# Fitting a nanobody to a charged helical surface of a tetracycline repressor

A protein surface that mixes charged and nonpolar groups poses a problem of balance. Carboxylates and amines give up favorable contacts with water when a binder covers them, while the hydrocarbon beside them tends to benefit from burial. The site on the class H tetracycline repressor protein from Actinomycetes was such a surface, with acidic and basic side chains scattered among alanines, prolines and other nonpolar residues, mostly on helices.

The binder was a nanobody of 116 residues. A script chose the edits, and each variant was built on the running best and compared with it. All structures and effects on binding described here came from computational prediction, and none was measured in a laboratory.

Target sequence: MPESAPRVPESAPRRRSRASAGLPPITADKIVDAAVDLTAEHGLDGWSIRQIATRLDVWPGVVAHHVGDREAVVMAVTDRIVGRIPVPGADVPWRDWFRQLMFEGRAVLKEYPGVARRLVVVGPNVPSALATIDAGIRVLQAAGFGSRATEIYRYLLNSAFMLVAVEDDRGSFFPSARADMGRTMAAFAQDKDRPGLAAAGEQALSRSKDTAEQDLAFFRLTVERSLDGAEALLKG

Starting nanobody: QLQLVESGGGLVQAGGSMRLSCAASGSIMAHLVGWHRQAPGKQRELVAAIMMSKTYYDDSVKGRFTISRDNTKNTVYLQMNSLKVEDTAVYYCARGERRFSKPDYWGQGTQVTVSS

Predicted complex (target, then binder):
């Protein structure tokens, strides 16, 4: 005779409720705070709903109940982080206004890898960005850009924040790429037949090994040249 | 090479105040500059940081410590008020890109001792 089927044990023990432990209830704000911290630690793409729940000692259904799915949490995190970027006053001249916003934006966004990429690829579709977008377009209108103000706003911000996104991805996924490329280019420093490669090779040999300063220098170059390019549209 | 030189440490009674200075040999404004501390037998921990207009404070020092920067002197300060015995540590200045990345440069450290 075949043996009877094994009995299925009872379900796993339930978590003790926060109320019975004397803890305050979980809120949407606490969930978003935990996700912001995980974003700082691991990047925007480096956490899961389960990790948020574990950080807060709740099960994932609590996260979904208060905030929603992963995309809803990502939007709330992005909104919180964008809201930390200082916005210059309306009386700041447009070149300084955008210079300040781009450098302050970089400082905030570099603390949260992946957020800059989301802003560039998906767009700043979060409430905290709306006041900044309005203020920036109005600053450009006052400077004489007229109907081009919206296009120039996008040009300036995307030019700067695409670089932040690249810096994040290099640090997160391609940490040896700069050194590898530098060694490849350095091999051509004395190439008499290909003087463009020789110039790149000489620069690779002479560049500072301070990669953070290299990134900042390239960001600054991009900021200033994008402002120069926008200014050229104000007629000559 | 960037050089970071801390000063201002010493002995102080609990409840007292002290200001640390970190003089940099080059520009630090657009980099993250932080104060870290290491108590005996403990791991080094970030206490406060500044980058552009943004500051960060560990919860254990929030409201008591203030980080600031003088760009004309390339110097970062840590004002420490209402000092506690548990603030006793070697305090290090460091430059990096973000709080959760390894700093690029470290100072030599300055001892802070808080007596009860």
């Amino acid at each position: 005779m075949p043996e009877s089927a094994p009995r299925v044990p009872e379900s796993a023990p339930r978590r003790r409720s926060r109320a019975s432990a004397g803890l305050p209830p979980i809120t949407a704000d606490k969930i978003v705070d935990a996700a912001v911290d995980l974003t700082a630690e691991h990047g925007l793409d480096g956490w899961s709903i389960r990790q948020i729940a574990t950080r807060l000692d709740v099960w994932p259904g609590v996260v979904a109940h208060h905030v929603g799915d992963r995309e809803a949490v990502v939007m709330a995190v992005t909104d919180r982080i964008v809201g930390r970027i200082p916005v210059p006053g309306a009386d700041v001249p447009w070149r300084d206004w955008f210079r300040q916003l781009m450098f302050e934006g970089r400082a905030v966004l570099k603390e949260y890898p992946g957020v800059a990429r989301r802003l560039v690829v998906v767009g700043p579709n979060v409430p905290s960005a709306l006041a900044t977008i309005d203020a920036g377009i109005r600053v450009l209108q006052a400077a004489g850009f007229g109907s081009r103000a919206t296009e120039i706003y996008r040009y300036l911000l995307n030019s700067a924040f695409m670089l932040v996104a690249v810096e994040d991805d290099r640090g997160s996924f391609f940490p040896s790429a700069r050194a590898d490329m530098g060694r490849t280019m350095a091999a051509f420093a004395q190439d008499k037949d290909r003087p463009g490669l020789a110039a790149a090779g000489e620069q690779a040999l002479s560049r500072s090994k301070d990669t953070a300063e290299q990134d900042l220098a390239f960001f600054r170059l991009t900021v200033e040249r994008s402002l120069d390019g926008a200014e050229a549209l104000l007629k000559g | 090479q960037l050089q970071l030189v801390e000063s201002g440490g010493g002995l102080v009674q609990a409840g007292g105040s002290m200001r640390l200075s970190c003089a940099a040999s080059g520009s630090i404004m657009a980099h993250l500059v932080g104060w870290h501390r290491q108590a005996p037998g403990k791991q080094r921990e970030l206490v406060a940081a500044i980058m552009m207009s943004k500051t960060y404070y560990d919860d254990s020092v929030k409201g008591r410590f203030t980080i600031s920067r003088d760009n004309t002197k390339n110097t970062v300060y840590l004002q420490m008020n209402s000092l506690k015995v548990e603030d006793t540590a070697v305090y290090y200045c460091a430059r990096g890109e973000r709080r959760f990345s390894k700093p690029d440069y470290w100072g030599q450290g300055t001892q802070v001792t808080v007596s009860s």

Residues are numbered sequentially along each chain, without an antibody numbering scheme. In the starting model, the binder's CDR1 loop lay against target Ala212, Glu213 and Leu216, and CDR2 met the target helix bearing Glu104 and Ala107. CDR3 reached target residues around Ala40, Glu111 and Asp210.

## The footprint of the three loops

On the prediction for Met52Phe, binding would be weaker than in the starting design. The binder's Met52, in CDR2, had rested against target Glu104 and Ala107, and with phenylalanine there the nanobody could not be placed reliably. A flexible methionine can follow the contour of a helix, which a rigid ring may have been unable to do. The starting design remained the running best.

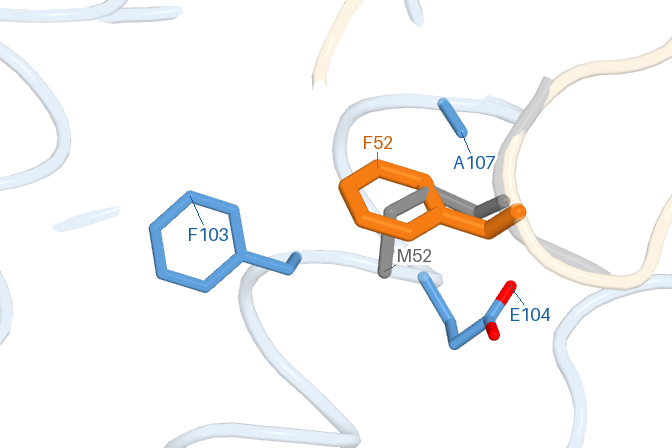
Met52Phe is laid onto the earlier design's pose, with the old side chain in gray, the new one in orange, and target Phe103, Glu104 and Ala107 in blue. Only one of the repeated predictions is pictured each time, with dashes for its possible hydrogen bonds; the text counts only contacts that most of the models share.

After Tyr105Met, the binder was predicted to hold far more loosely. Tyr105 in CDR3 had both leaned on target Asp210 and formed a hydrogen bond with it, whereas the variant had no dependable binding geometry. Methionine lacks both the flat ring and the hydroxyl donor that suits a carboxylate, and either loss could have mattered. Tyrosine was kept.

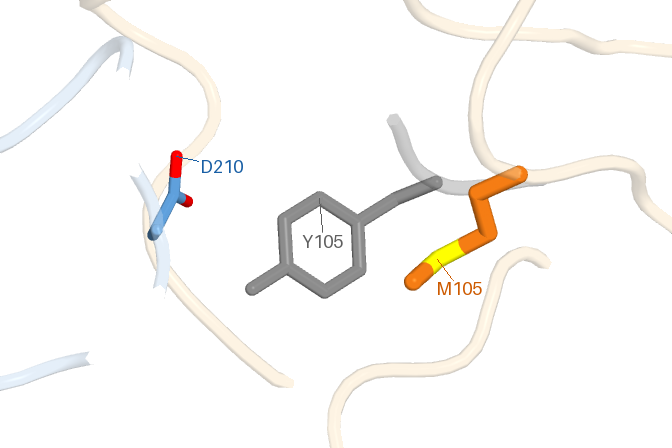
Tyr105Met is shown beside target Asp210.

Compared with the running best, the binder carrying Leu32Phe showed a large loss of computed affinity. Leu32 in CDR1 had only grazed target Glu111, so its contacts did not explain why the modelled complex became uncertain. The larger ring may have disturbed the nanobody's own loop packing, although that was conjecture. The edit was dropped.

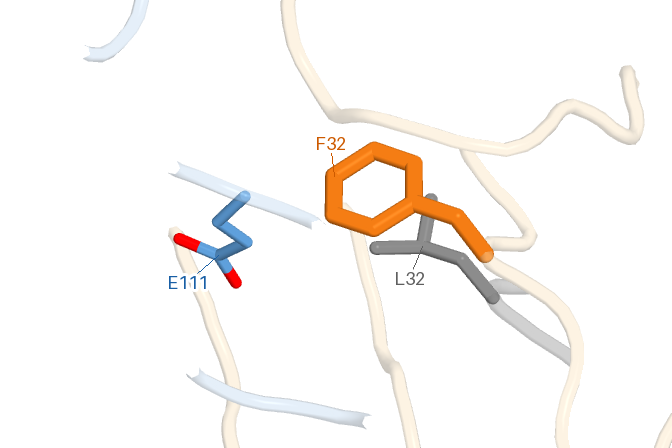
Leu32Phe is shown with target Glu111.

Phe100Ile, according to the model, would make binding much weaker. The ring of Phe100 in CDR3 had lain against target Ala40 and Glu41, and no trustworthy arrangement emerged with isoleucine. Both side chains are hydrophobic, which suggested that the patch favored a broad, flat face over a shorter, branched one. Phenylalanine stayed.

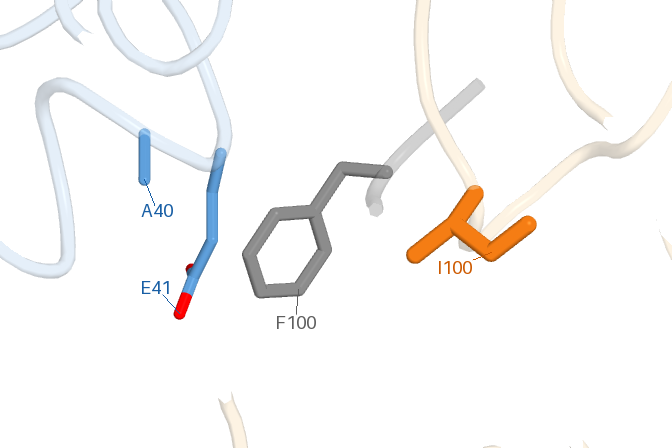
Phe100Ile is overlaid on the earlier design's pose, next to target Ala40 and Glu41.

With Arg98Ser, the nanobody was expected to bind far less tightly. Arg98 in CDR3 had donated a hydrogen bond to the backbone of target Ala40 while lying along target Lys110, Glu111 and Pro113. The variant's position on the target was unresolved. Serine was probably too short to span these separate stretches of the target chain, and arginine was retained.

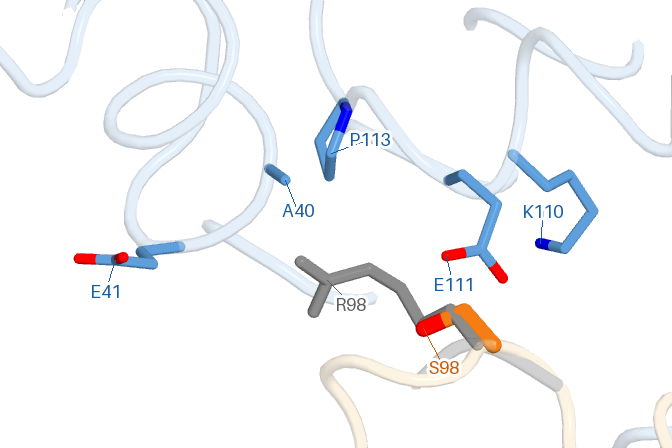
Arg98Ser is laid onto the earlier design's pose among target Ala40, Glu41, Lys110, Glu111 and Pro113.

Against the running best, the Lys54Met variant lost predicted affinity. Lys54 in CDR2 had touched target Pro86 and Val108 and hydrogen bonded to the backbone of target Arg84. Methionine offers a similar nonpolar stem but no donor at its tip, so the missing bond was a plausible cause, though the new complex was too uncertain to inspect. The starting design was still the running best.

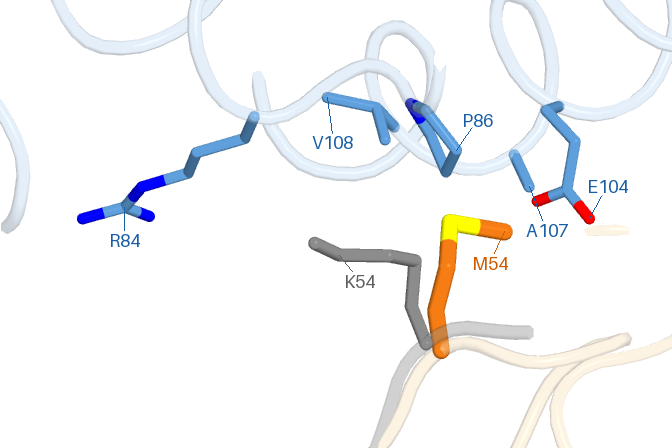
Lys54Met is overlaid on the earlier design's pose with target Arg84, Pro86, Glu104, Ala107 and Val108.

## CDR1 and the target helix around Ala212

On this prediction, His31Phe would make binding much stronger. The binder's His31 had sat against target Ala212 and Leu216 and formed a hydrogen bond with target Glu213. Phenylalanine gave up that bond but packed against the same residues, Glu213 included. An exposed hydrogen bond competes with water and may be worth little, so covering alanine and leucine with a nonpolar side chain appeared to be the better trade. This variant became the running best.

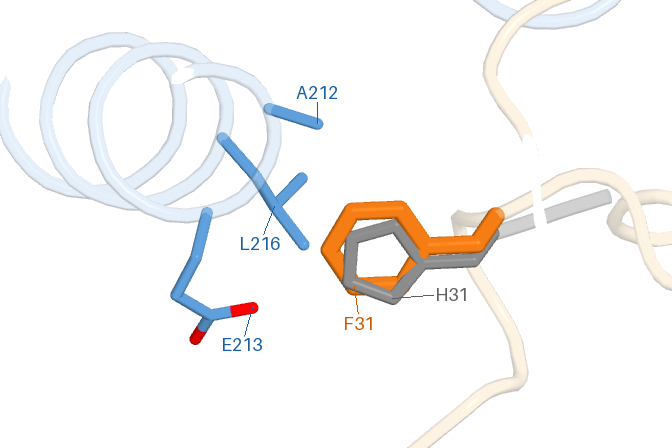
His31Phe is shown against target Ala212, Glu213 and Leu216.

After Phe31Met, the binder was predicted to bind about as before. Methionine covered target Ala212, Glu213 and Leu216, as the ring had. Elsewhere, a close approach between binder Glu97 and the similarly charged target Glu167 disappeared, without evident net benefit. The result suggested that nonpolar packing mattered more at position 31 than aromatic character. Phe31 was carried forward.

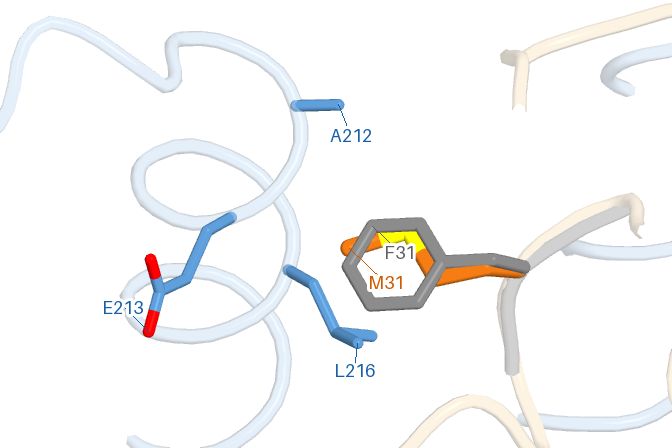
Phe31Met is shown beside target Ala212, Glu213 and Leu216.

## CDR3 beside target Lys110

Relative to the running best, the binder carrying Arg98Lys showed a steep fall in modelled affinity. In the running best, binder Arg98 hydrogen bonded to the backbones of target Ala40 and Lys110 and rested on target Glu111 and Pro113. Lysine preserved the positive charge, yet yielded no convincing complex. Charge alone therefore seemed insufficient, and arginine's planar guanidinium group, with its longer reach and spread of donors, probably fitted the backbone carbonyls better. The edit was discarded.

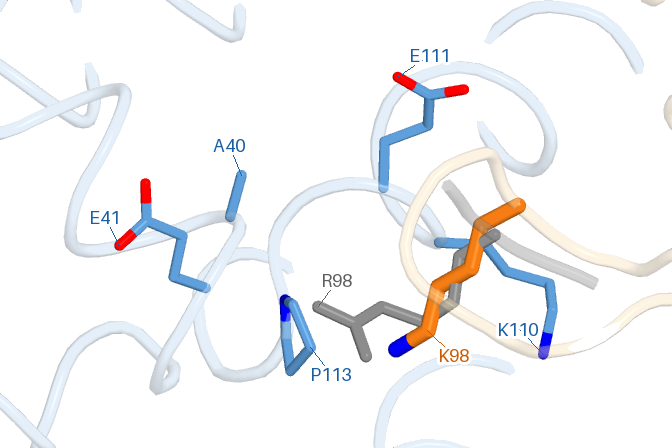
Arg98Lys is shown among target Ala40, Glu41, Lys110, Glu111 and Pro113.

The model indicated that Glu97Arg would strengthen binding. The binder's Glu97 had touched target Lys110 and Ala212 and formed a salt bridge with that lysine, but it also sat near the negative charges of target Glu167 and Asp215. Arginine paired with Asp215 instead, hydrogen bonded to the side chain and backbone of target Thr211, and lay against Thr211 and Ala212.

The reversal had its own cost, since it put a positive charge near target Lys110 and Arg178. In these mixed surroundings neither sign escaped repulsion, and the new bonds apparently tipped the balance. Arg97 joined Phe31 in the running best.

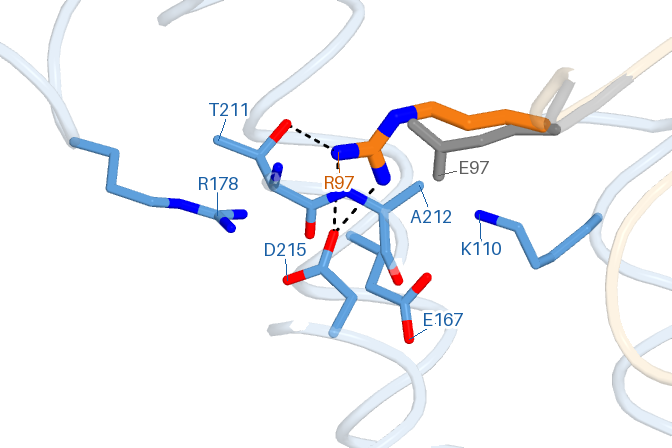
Glu97Arg is shown with target Lys110, Glu167, Arg178, Thr211, Ala212 and Asp215.

## CDR2 and CDR3 at the target's carboxylates

Following Ser53Ala, the binder was expected to hold much more loosely. Ser53 in CDR2 had hydrogen bonded to target Glu104 through both its hydroxyl and its backbone, while alanine made no persistent contact. Its neighbors were affected too: binder Met52 came away from target Phe103 and Glu104, and binder Lys54 from target Pro86. The small hydroxyl thus seemed to hold this stretch of loop against the target, and serine was kept.

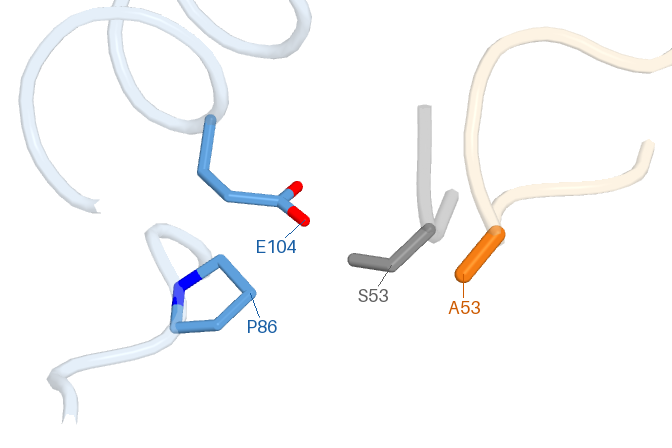
Ser53Ala is shown near target Pro86 and Glu104.

In comparison with the running best, the Arg97Met variant showed a loss of computed affinity. Methionine in this CDR3 position touched target Lys110 and Ala212, but gave up the salt bridge to target Asp215 and the hydrogen bonds to target Thr211. The backbone of binder Arg99 also lost its bond to target Glu111. Removing the repulsion between like charges apparently did not repay these losses, so Arg97 remained.

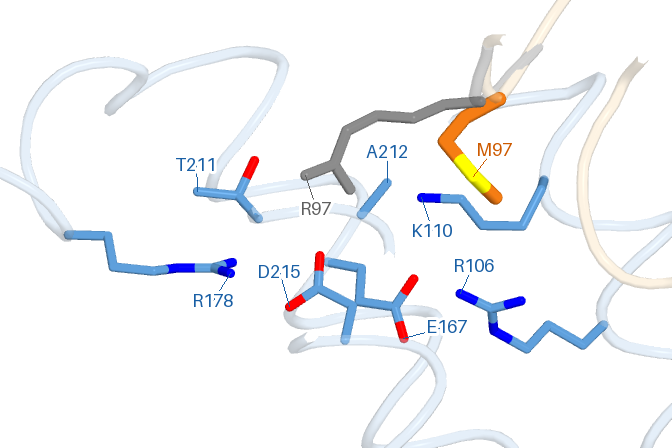
Arg97Met is shown with target Arg106, Lys110, Glu167, Arg178, Thr211, Ala212 and Asp215.

As modelled, Met51Arg would make binding stronger. Met51 in CDR2 had simply rested on target Ala107. Arginine preserved that contact, added a hydrogen bond to the same residue's backbone and formed a salt bridge with target Glu111. Its long stem could plausibly stand in for methionine while its charged tip engaged nearby polar groups.

Elsewhere, binder Arg99 gained a hydrogen bond to target Tyr112. The bond from the backbone of binder Ser53 to target Glu104 was lost, as was the one from binder Arg97 to the backbone of target Thr211. The predicted gain was the net result of these shifts, and Arg51 entered the running best.

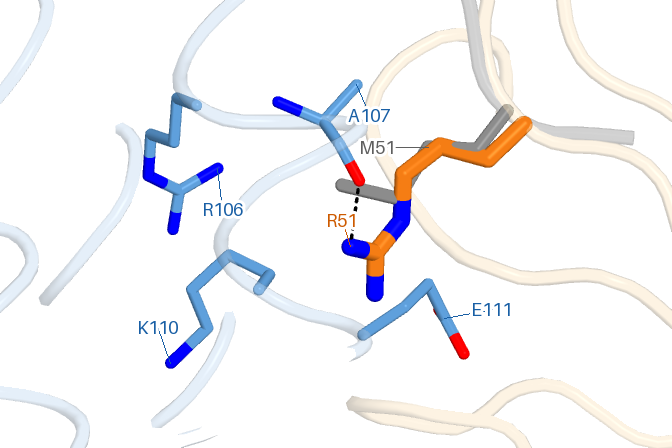
Met51Arg is shown beside target Arg106, Ala107, Lys110 and Glu111.

## CDR3 at target Ala40 and Glu41

After Phe100Asn, the nanobody was predicted to bind far more weakly. Asparagine made a hydrogen bond to the backbone of target Ala40, but the ring's packing against target Ala40 and Glu41 was gone. Together with the isoleucine variant, this suggested that neither a smaller hydrophobic group nor a polar bond could replace the broad aromatic surface. Phe100 was retained.

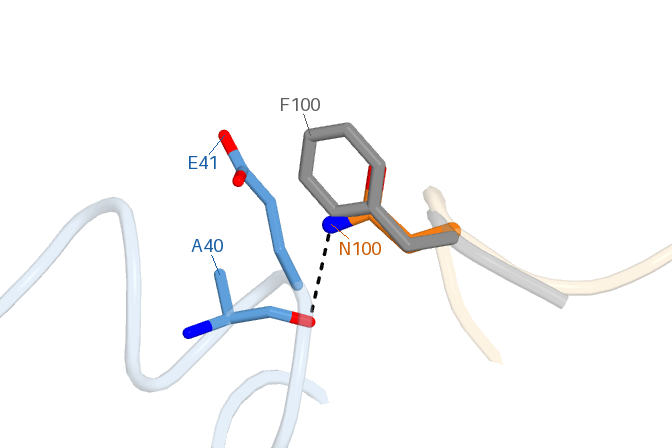
Phe100Asn is shown against target Ala40 and Glu41.

Set against the running best, the binder carrying Arg98Tyr showed a large drop in predicted affinity. Binder Arg98 had still been bonded to the backbone of target Ala40 and in contact with target Glu111 and Pro113, whereas the tyrosine variant could not be positioned with any assurance. Tyrosine is large and can donate a hydrogen bond, but it is rigid and uncharged. Like serine and lysine, it probably supplied only part of what arginine offered, and the edit was set aside.

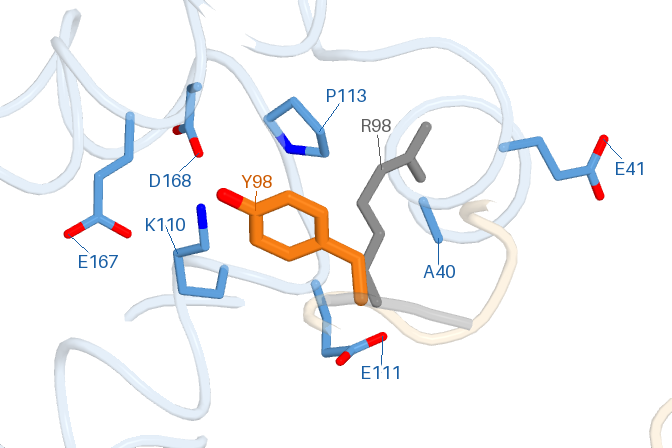
Arg98Tyr is laid onto the earlier design's pose with target Ala40, Glu41, Lys110, Glu111, Pro113, Glu167 and Asp168.

## The interface as a whole

The best design overall carried His31Phe/Met51Arg/Glu97Arg. It was predicted to bind far better than the starting nanobody, and its interface was modelled with confidence.

Final nanobody: QLQLVESGGGLVQAGGSMRLSCAASGSIMAFLVGWHRQAPGKQRELVAAIRMSKTYYDDSVKGRFTISRDNTKNTVYLQMNSLKVEDTAVYYCARGRRRFSKPDYWGQGTQVTVSS

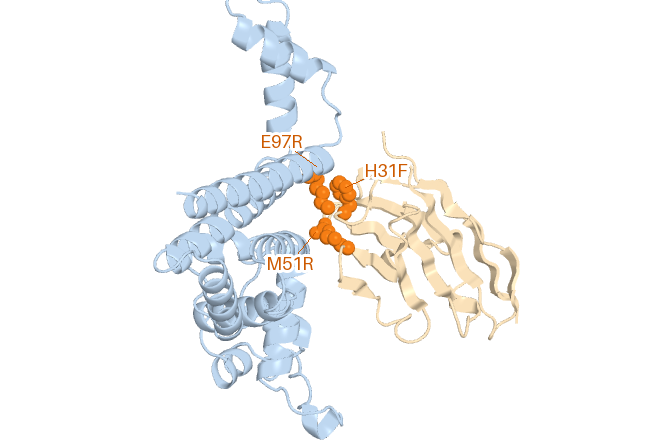
The whole final complex is shown with the target in pale blue, the binder in pale orange and the side chains changed by His31Phe/Met51Arg/Glu97Arg as orange spheres.

The predictions favored a nonpolar side chain at binder position 31, where phenylalanine and methionine served about equally over target Ala212 and Leu216. They favored arginine at binder positions 51 and 97, where it reached target Glu111 and Asp215, respectively, and combined a salt bridge with packing and hydrogen bonding.

Much of the interface appeared to rest on residues present from the start. Binder Arg98 and Phe100 supplied a guanidinium group and an aromatic face around target Ala40, while binder Ser53 and Tyr105 offered hydroxyls to target Glu104 and Asp210. The binder's flexible Met52 and the donor tip of its Lys54 were also preferred to the alternatives tried.

The models disfavored phenylalanine at binder positions 32 and 52, the removal of donors at 53, 54, 97 and 105, and substitutes that matched only in general class, such as lysine at 98 or isoleucine at 100. On this surface they favored nonpolar cover over the alanine-bearing patches met by positions 31 and 100, together with donors of a length and shape to reach the target's carboxylates and backbone carbonyls.